Mutations in a nanobody designed against SixA

The target was the phosphohistidine phosphatase SixA from Chloroflexota: MELYFFRHGHAEDAQGPDFDDYARKLTDKGVERTQDAARALHKLGVKPARIYTSPRLRARQTADILSSTLGITPEARDEVNFGFNPQFIPALIHDLTNDLAVLFVGHEPDLSITVCALVGGGEIEMKKGGIARVDLLARTPLRGMLMWVLTPRVLEVVAG

The starting nanobody, numbered sequentially along its chain, was: EVQLVESGGGLVQPGGSLRLSCAASGFFLFRNDMSWVRQAPGKGLEWIGRIKPGGSTKYNPSLKSLVTISRDNSKNTLYLQMNSLRAEDTATYYCATNAYDLRTRKVKKYWGQGTTVTVSS

Co-folded model of the target and the binder:
Amino acid sequence: MELYFFRHGHAEDAQGPDFDDYARKLTDKGVERTQDAARALHKLGVKPARIYTSPRLRARQTADILSSTLGITPEARDEVNFGFNPQFIPALIHDLTNDLAVLFVGHEPDLSITVCALVGGGEIEMKKGGIARVDLLARTPLRGMLMWVLTPRVLEVVAG
Amino acid sequence: EVQLVESGGGLVQPGGSLRLSCAASGFFLFRNDMSWVRQAPGKGLEWIGRIKPGGSTKYNPSLKSLVTISRDNSKNTLYLQMNSLRAEDTATYYCATNAYDLRTRKVKKYWGQGTTVTVSS
Repeated sequence: MELYFFRHGHAEDAQGPDFDDYARKLTDKGVERTQDAARALHKLGVKPARIYTSPRLRARQTADILSSTLGITPEARDEVNFGFNPQFIPALIHDLTNDLAVLFVGHEPDLSITVCALVGGGEIEMKKGGIARVDLLARTPLRGMLMWVLTPRVLEVVAG
Repeated sequence: EVQLVESGGGLVQPGGSLRLSCAASGFFLFRNDMSWVRQAPGKGLEWIGRIKPGGSTKYNPSLKSLVTISRDNSKNTLYLQMNSLRAEDTATYYCATNAYDLRTRKVKKYWGQGTTVTVSS
């Protein structure tokens, strides 16, 4: 099973009451770079059977843009919100066969920590609008191999 | 069902201290910004402060020296410590959050019922 971890795109700074972090949206730059990423991922043959996203607006917008090219309607899941870690993955994939792929749209530092936990350690840097691919080797315990990490710049070049 | 329940209010003497609790259920407190707000009799709502998922706090500058917000994630409970209480701190105290409702797929604002603090000599 292929797992993809996408960090939401470039977002506006917080502007208003402390309660509004759910409403922080993508910038125009974040939208454009995510559109490039969607085209790049299509060219790379990324075909998720599911897209799960954090319910925060910047992540939902990112997932919606990716879905416009990848063809799968995103599902908002609180498991992918702040505090995401490998313990939450089994419930999200339990009904999927090993030949399928899943895309998670979430936040740092949770995504990089999750990826490193799945592959046995290390450090990676997940840029806004970047993506990592982990191929599962086992589900119990959850263990995988890091296949690649792509920055927004690489995705932009691939998109053409 | 998302629910917030405040407790720990009551009568306290001027100069005294009090710790309020807010028990959360139906969501994880550590995933969301959590806030304390109060309303004195005959007045509007006054923001006290908030704690972020990462644990950082921010306070109303006029109250900063008097209050401390903390939490216990294992108990899913938010706290407000108040010190050097004065008569003007008499109010109903509420905890509040915005949280994602999986059923409606919308962010909703949730408030507790409040707990009353009376500071009286």

All structures and changes in binding described here were computed, and none was measured.

In trial 1, L102->H in CDR3 was predicted to make the binder less sticky toward the target. Neither design could be placed reliably on SixA, so no contacts explained the difference. The starting nanobody remained the template, the best design so far and the basis for the next mutation.

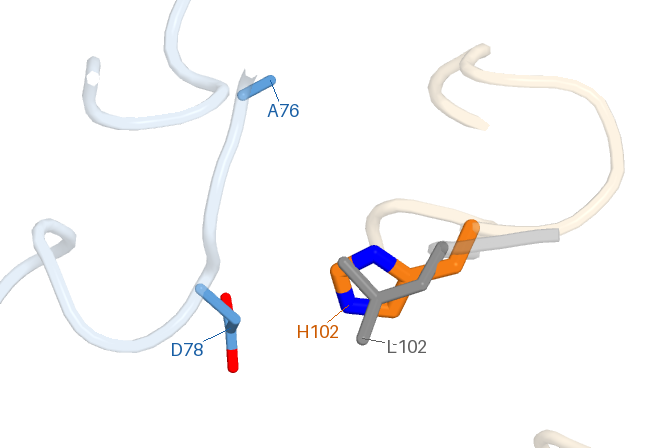
L102->H near target A76 and D78, with the old side chain gray, the new one orange and target residues blue. In every panel, a dashed line is a polar contact in that particular model; the text counts only contacts that most of the models share.

Trial 2 combined R31->M in CDR1 with N98->F in CDR3, and in predicted binding the variant was impaired. It too lacked a dependable pose, and the effects of the two mutations could not be separated. Neither was kept.

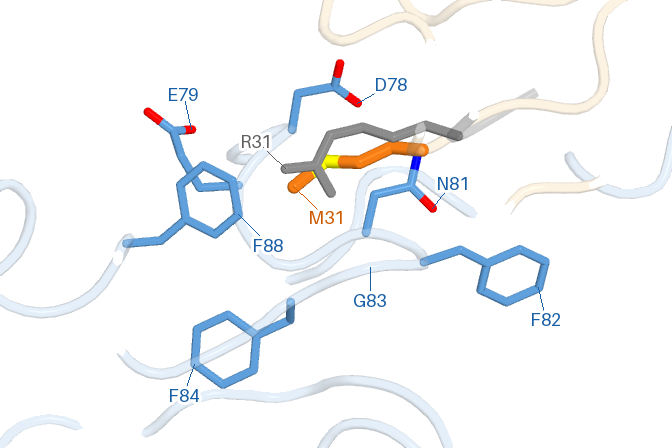
R31->M with target residues including D78, N81 and F82.

With Y100->F in CDR3, in trial 3, predicted binding improved. The binder now took up a defined position, with F100 against target P55, A76 and D78. Only a hydroxyl had been removed, which suggested that the surface around this proline and alanine suited a fully nonpolar ring. The variant became the template.

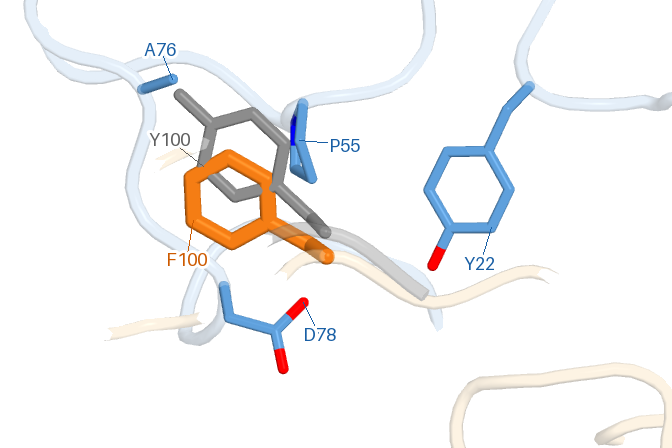
Y100->F with target Y22, P55, A76 and D78.

In trial 4, R31->T with L102->F rendered the modelled binder far less sticky. Binder R31 had hydrogen-bonded to the backbone of target D78, N81 and F82, rested against F82, and bonded through its own backbone to target R56. Binder L102 had only grazed D78. The variant had no reliable pose and was dropped. Threonine probably lacked the reach of arginine, although its effect was not isolated.

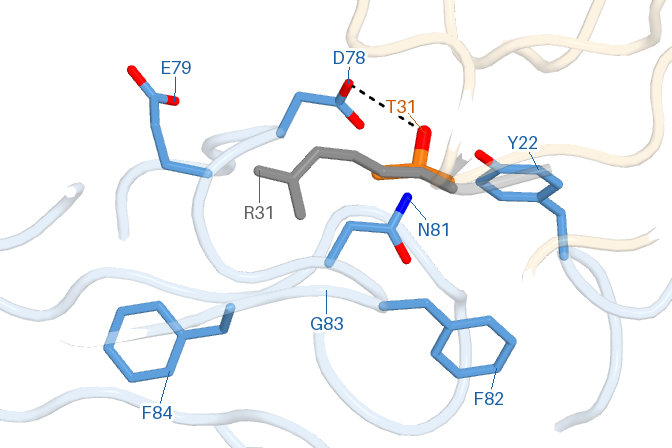
R31->T with target residues including D78, N81 and F82.

Binding-wise, the V107->T variant of trial 5 was predicted to be impaired. This CDR3 valine had lain against target Y22, and replacing one methyl with a hydroxyl left the binder's position uncertain. The nonpolar contact may have mattered in this particular template, which was retained.

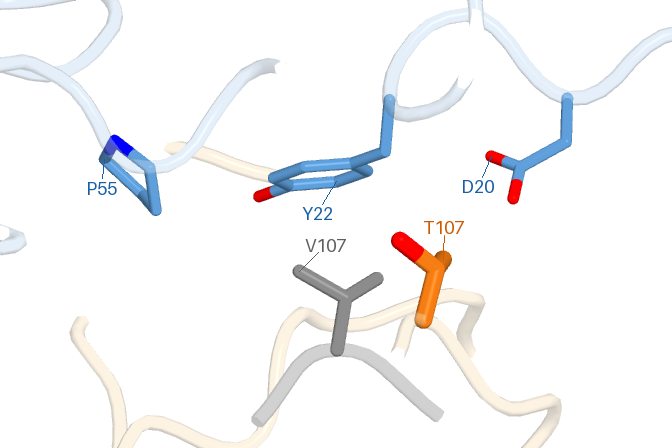
V107->T with target D20, Y22 and P55.

With L102->K, R105->K and V107->L, in trial 6, computed binding suffered. Binder R105 had packed and formed a salt bridge with target E75 and hydrogen-bonded to the backbone of A76, though it lay near the similarly charged target R77. Binder L102 had brushed target D78, and V107 had met target Y22. Without a trustworthy pose the loss could not be traced, and all three mutations were discarded.

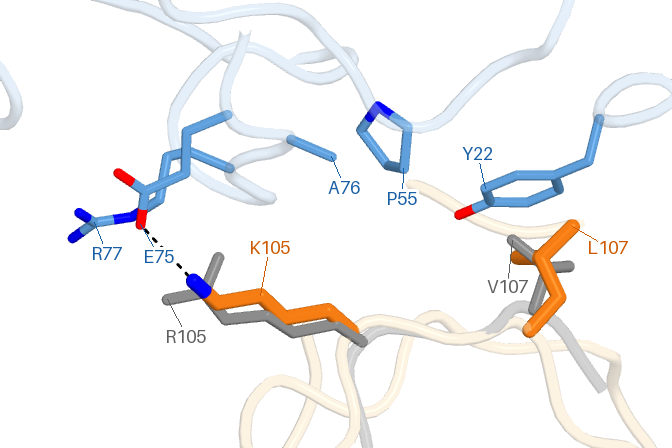
V107->L and R105->K with target Y22, P55, E75, A76 and R77.

In trial 7, A99->P in CDR3 was predicted to leave the binder much less sticky. The alanine had made only marginal contact with target Y22, yet the variant lost its defined pose. Proline restricts the backbone and removes an amide hydrogen, so it may have distorted the loop next to F100. It was not kept.

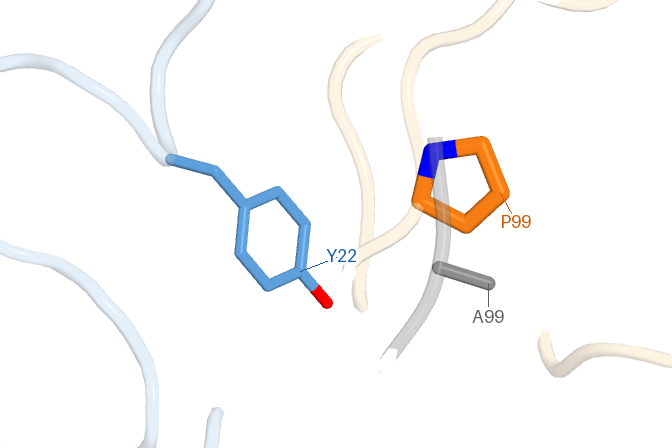
A99->P with target Y22.

Trial 8 paired N98->Y with R105->G, and in modelled binding the variant was improved. Binder N98 had hydrogen-bonded to target D20 and touched Y22, whereas the larger tyrosine packed against both. G105 made no lasting contact, giving up the salt bridge to target E75 but also the possible repulsion from R77. Elsewhere, binder K109 gained a salt bridge to target D18. Either mutation could have produced the gain, and both entered the template.

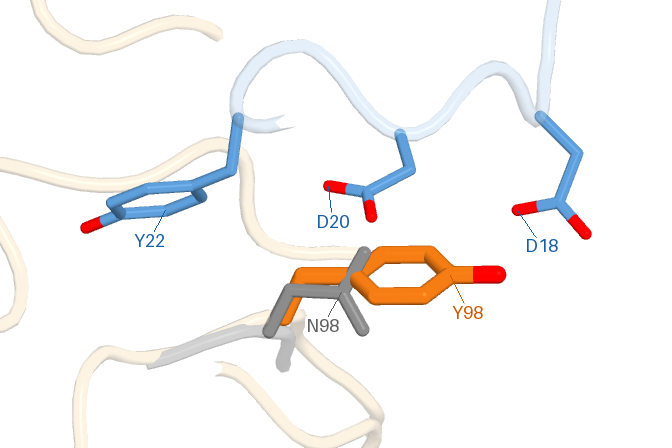
N98->Y with target D18, D20 and Y22.

When trial 9 introduced Y98->K, V107->T and K108->R, predicted binding suffered greatly. Binder Y98 had covered target D20 and Y22, V107 had also met Y22, and K108 had had no stable partner. The variant could not be placed with confidence and was set aside. Weaker packing around Y22 was a plausible cause, and a positive charge near the target's aspartates did not appear to compensate.

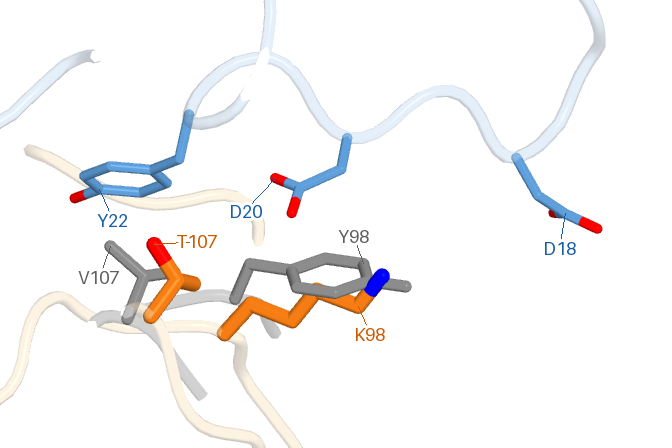
Y98->K and V107->T with target D18, D20 and Y22.

In trial 10, F30->S, Y98->G and V107->F made the binder far less sticky in the prediction. F30, in CDR1, had only skimmed target F82 and G83. Glycine removed the ring that lay on target D20 and Y22, while phenylalanine at 107 added bulk where valine had met Y22. Any of these might have explained the lack of a settled pose, and the template stood.

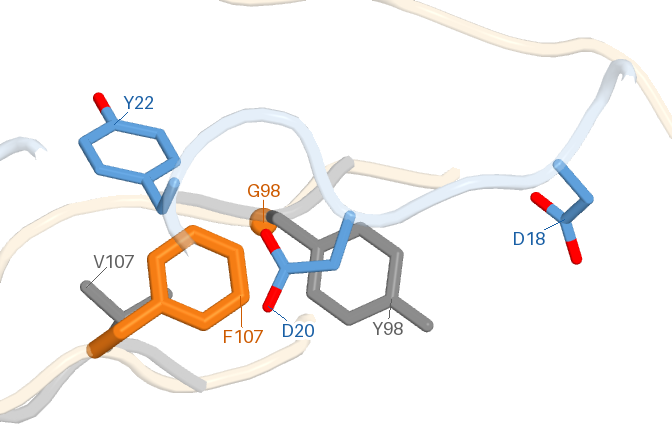
V107->F and Y98->G, laid onto the template's pose, with target D18, D20 and Y22.

Binding-wise, the trial 11 variant carrying A99->V, L102->F and V107->T was predicted to be greatly improved. Where leucine had just reached target D78, F102 spread across P55, A76, R77 and D78. T107 kept the contact with target Y22 and added D20, while V99, like alanine, scarcely met Y22. Binder F100 also gained packing on Y22. All three mutations were carried forward.

The broad ring at 102 offered the most visible explanation, but no trial isolated it. L102->F and V107->T had both appeared in poorer variants, so their value probably depended on the surrounding residues.

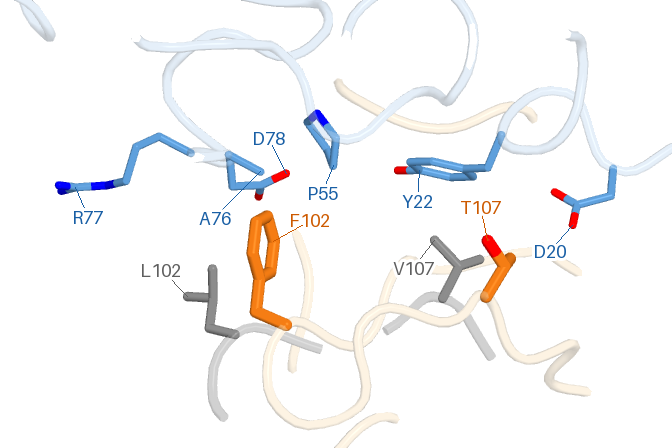
L102->F and V107->T with target D20, Y22, P55, A76, R77 and D78.

With F30->E and T107->L, in trial 12, computed binding suffered badly. In the template, F30 had rested on target G83, and T107 on target D20 and Y22. The variant gave no reliable pose and was rejected. Glutamate may have been a poor substitute for a ring lying against glycine, or leucine too large for position 107.

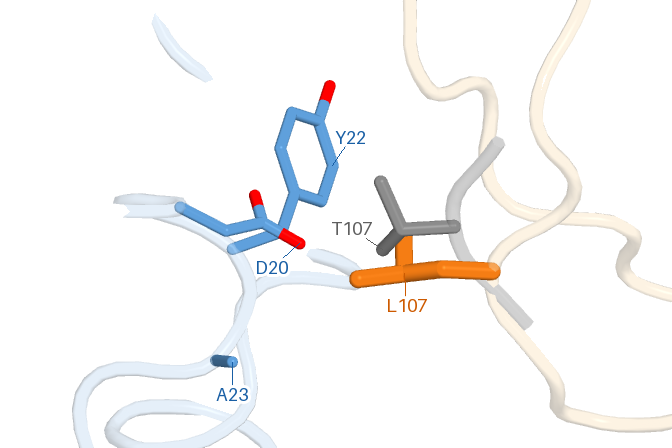
T107->L with target D20, Y22 and A23.

In trial 13, F100->Y with K109->D was predicted to render the binder far less sticky. The first mutation returned a hydroxyl to the ring that had packed against target Y22 and P55. The second put a negative charge where lysine had paired with target D18. Both were plausibly harmful, but the variant's placement was uncertain, and neither was kept.

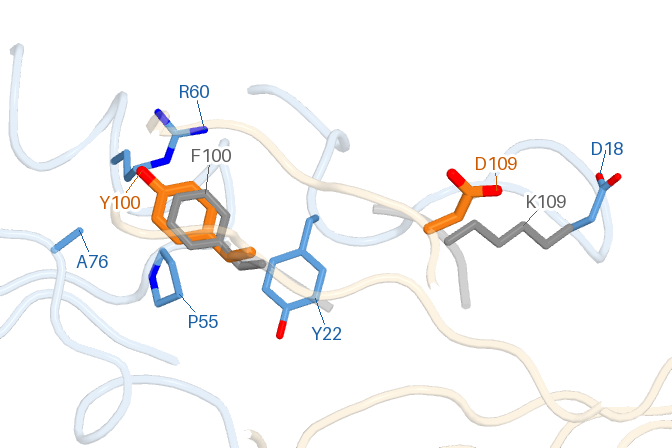
F100->Y and K109->D with target D18, Y22, P55, R60 and A76.

In predicted binding, the F100->V variant of trial 14 was severely impaired. Valine still touched target Y22 and P55, and the backbone of binder G105 gained a hydrogen bond to target R60, so the contacts alone did not explain the loss. The smaller side chain presumably filled the site less completely. F100 was retained.

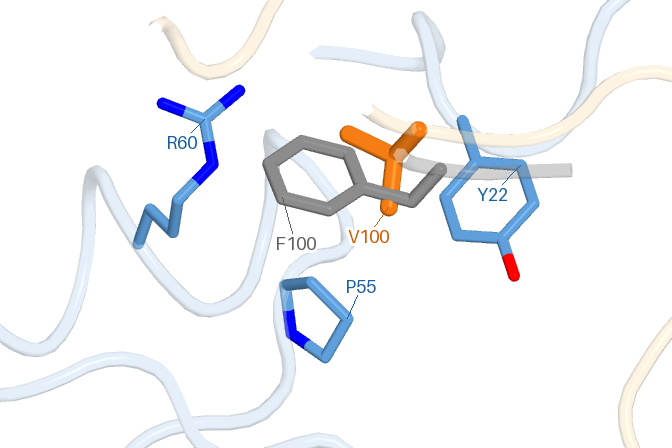
F100->V with target Y22, P55 and R60.

With Y98->V, F100->Y and F102->L, in trial 15, modelled binding suffered heavily. In this template, Y98 had lain on target F19 and D20, F100 on Y22 and P55, and F102 on P55 and A76 through D78. The variant had no dependable pose and was dropped. Losing two rings and making the third more polar probably weakened this packing, in unknown shares.

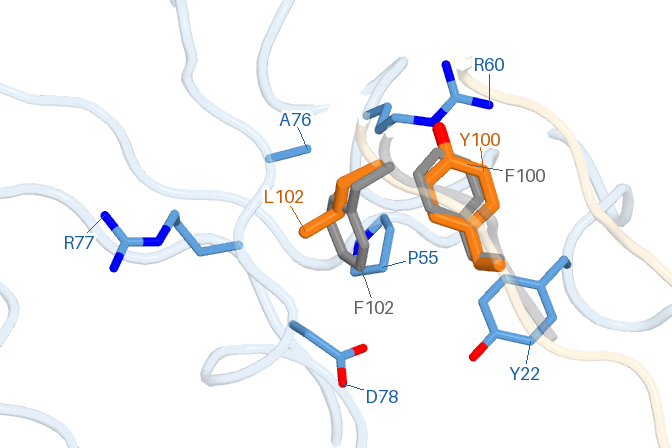
F102->L and F100->Y with target Y22, P55, R60, A76, R77 and D78.

The best design was that of trial 11, which carried N98->Y, A99->V, Y100->F, L102->F, R105->G and V107->T. It was predicted to bind far better than the starting nanobody, with moderate confidence in its interface.

Its sequence was: EVQLVESGGGLVQPGGSLRLSCAASGFFLFRNDMSWVRQAPGKGLEWIGRIKPGGSTKYNPSLKSLVTISRDNSKNTLYLQMNSLRAEDTATYYCATYVFDFRTGKTKKYWGQGTTVTVSS

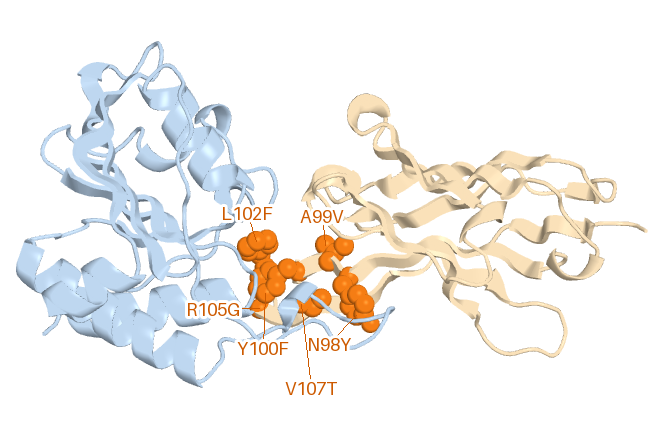
The final complex, with the target pale blue, the binder pale orange and side chains that differ from the start as orange spheres.

Overall, the predictions favored an aromatic CDR3, with Y98 on target F19 and D20, F100 on target Y22 and P55, and F102 on target P55 and A76 through D78. The evidence was clearest at 100, where single mutations placed phenylalanine above both tyrosine and valine. The favored design also had a small branched residue at 107, threonine in this setting, against target D20 and Y22, and a positive charge at 109 opposite target D18. In CDR1 it kept R31, which formed a salt bridge with target D78 and hydrogen bonds to the backbone of D78 and F82, and F30, which lay on target G83. These other preferences rested mostly on combined mutations. Binder N32, W47 and P53 contacted target Y22, P17 and F82, respectively, but were never varied.

The predictions disfavored proline at 99 and either an added hydroxyl or a much smaller side chain at 100. With less certainty, they also disfavored replacing R31, removing the rings at 30, 98 or 102, enlarging residue 107 and reversing the charge at 109.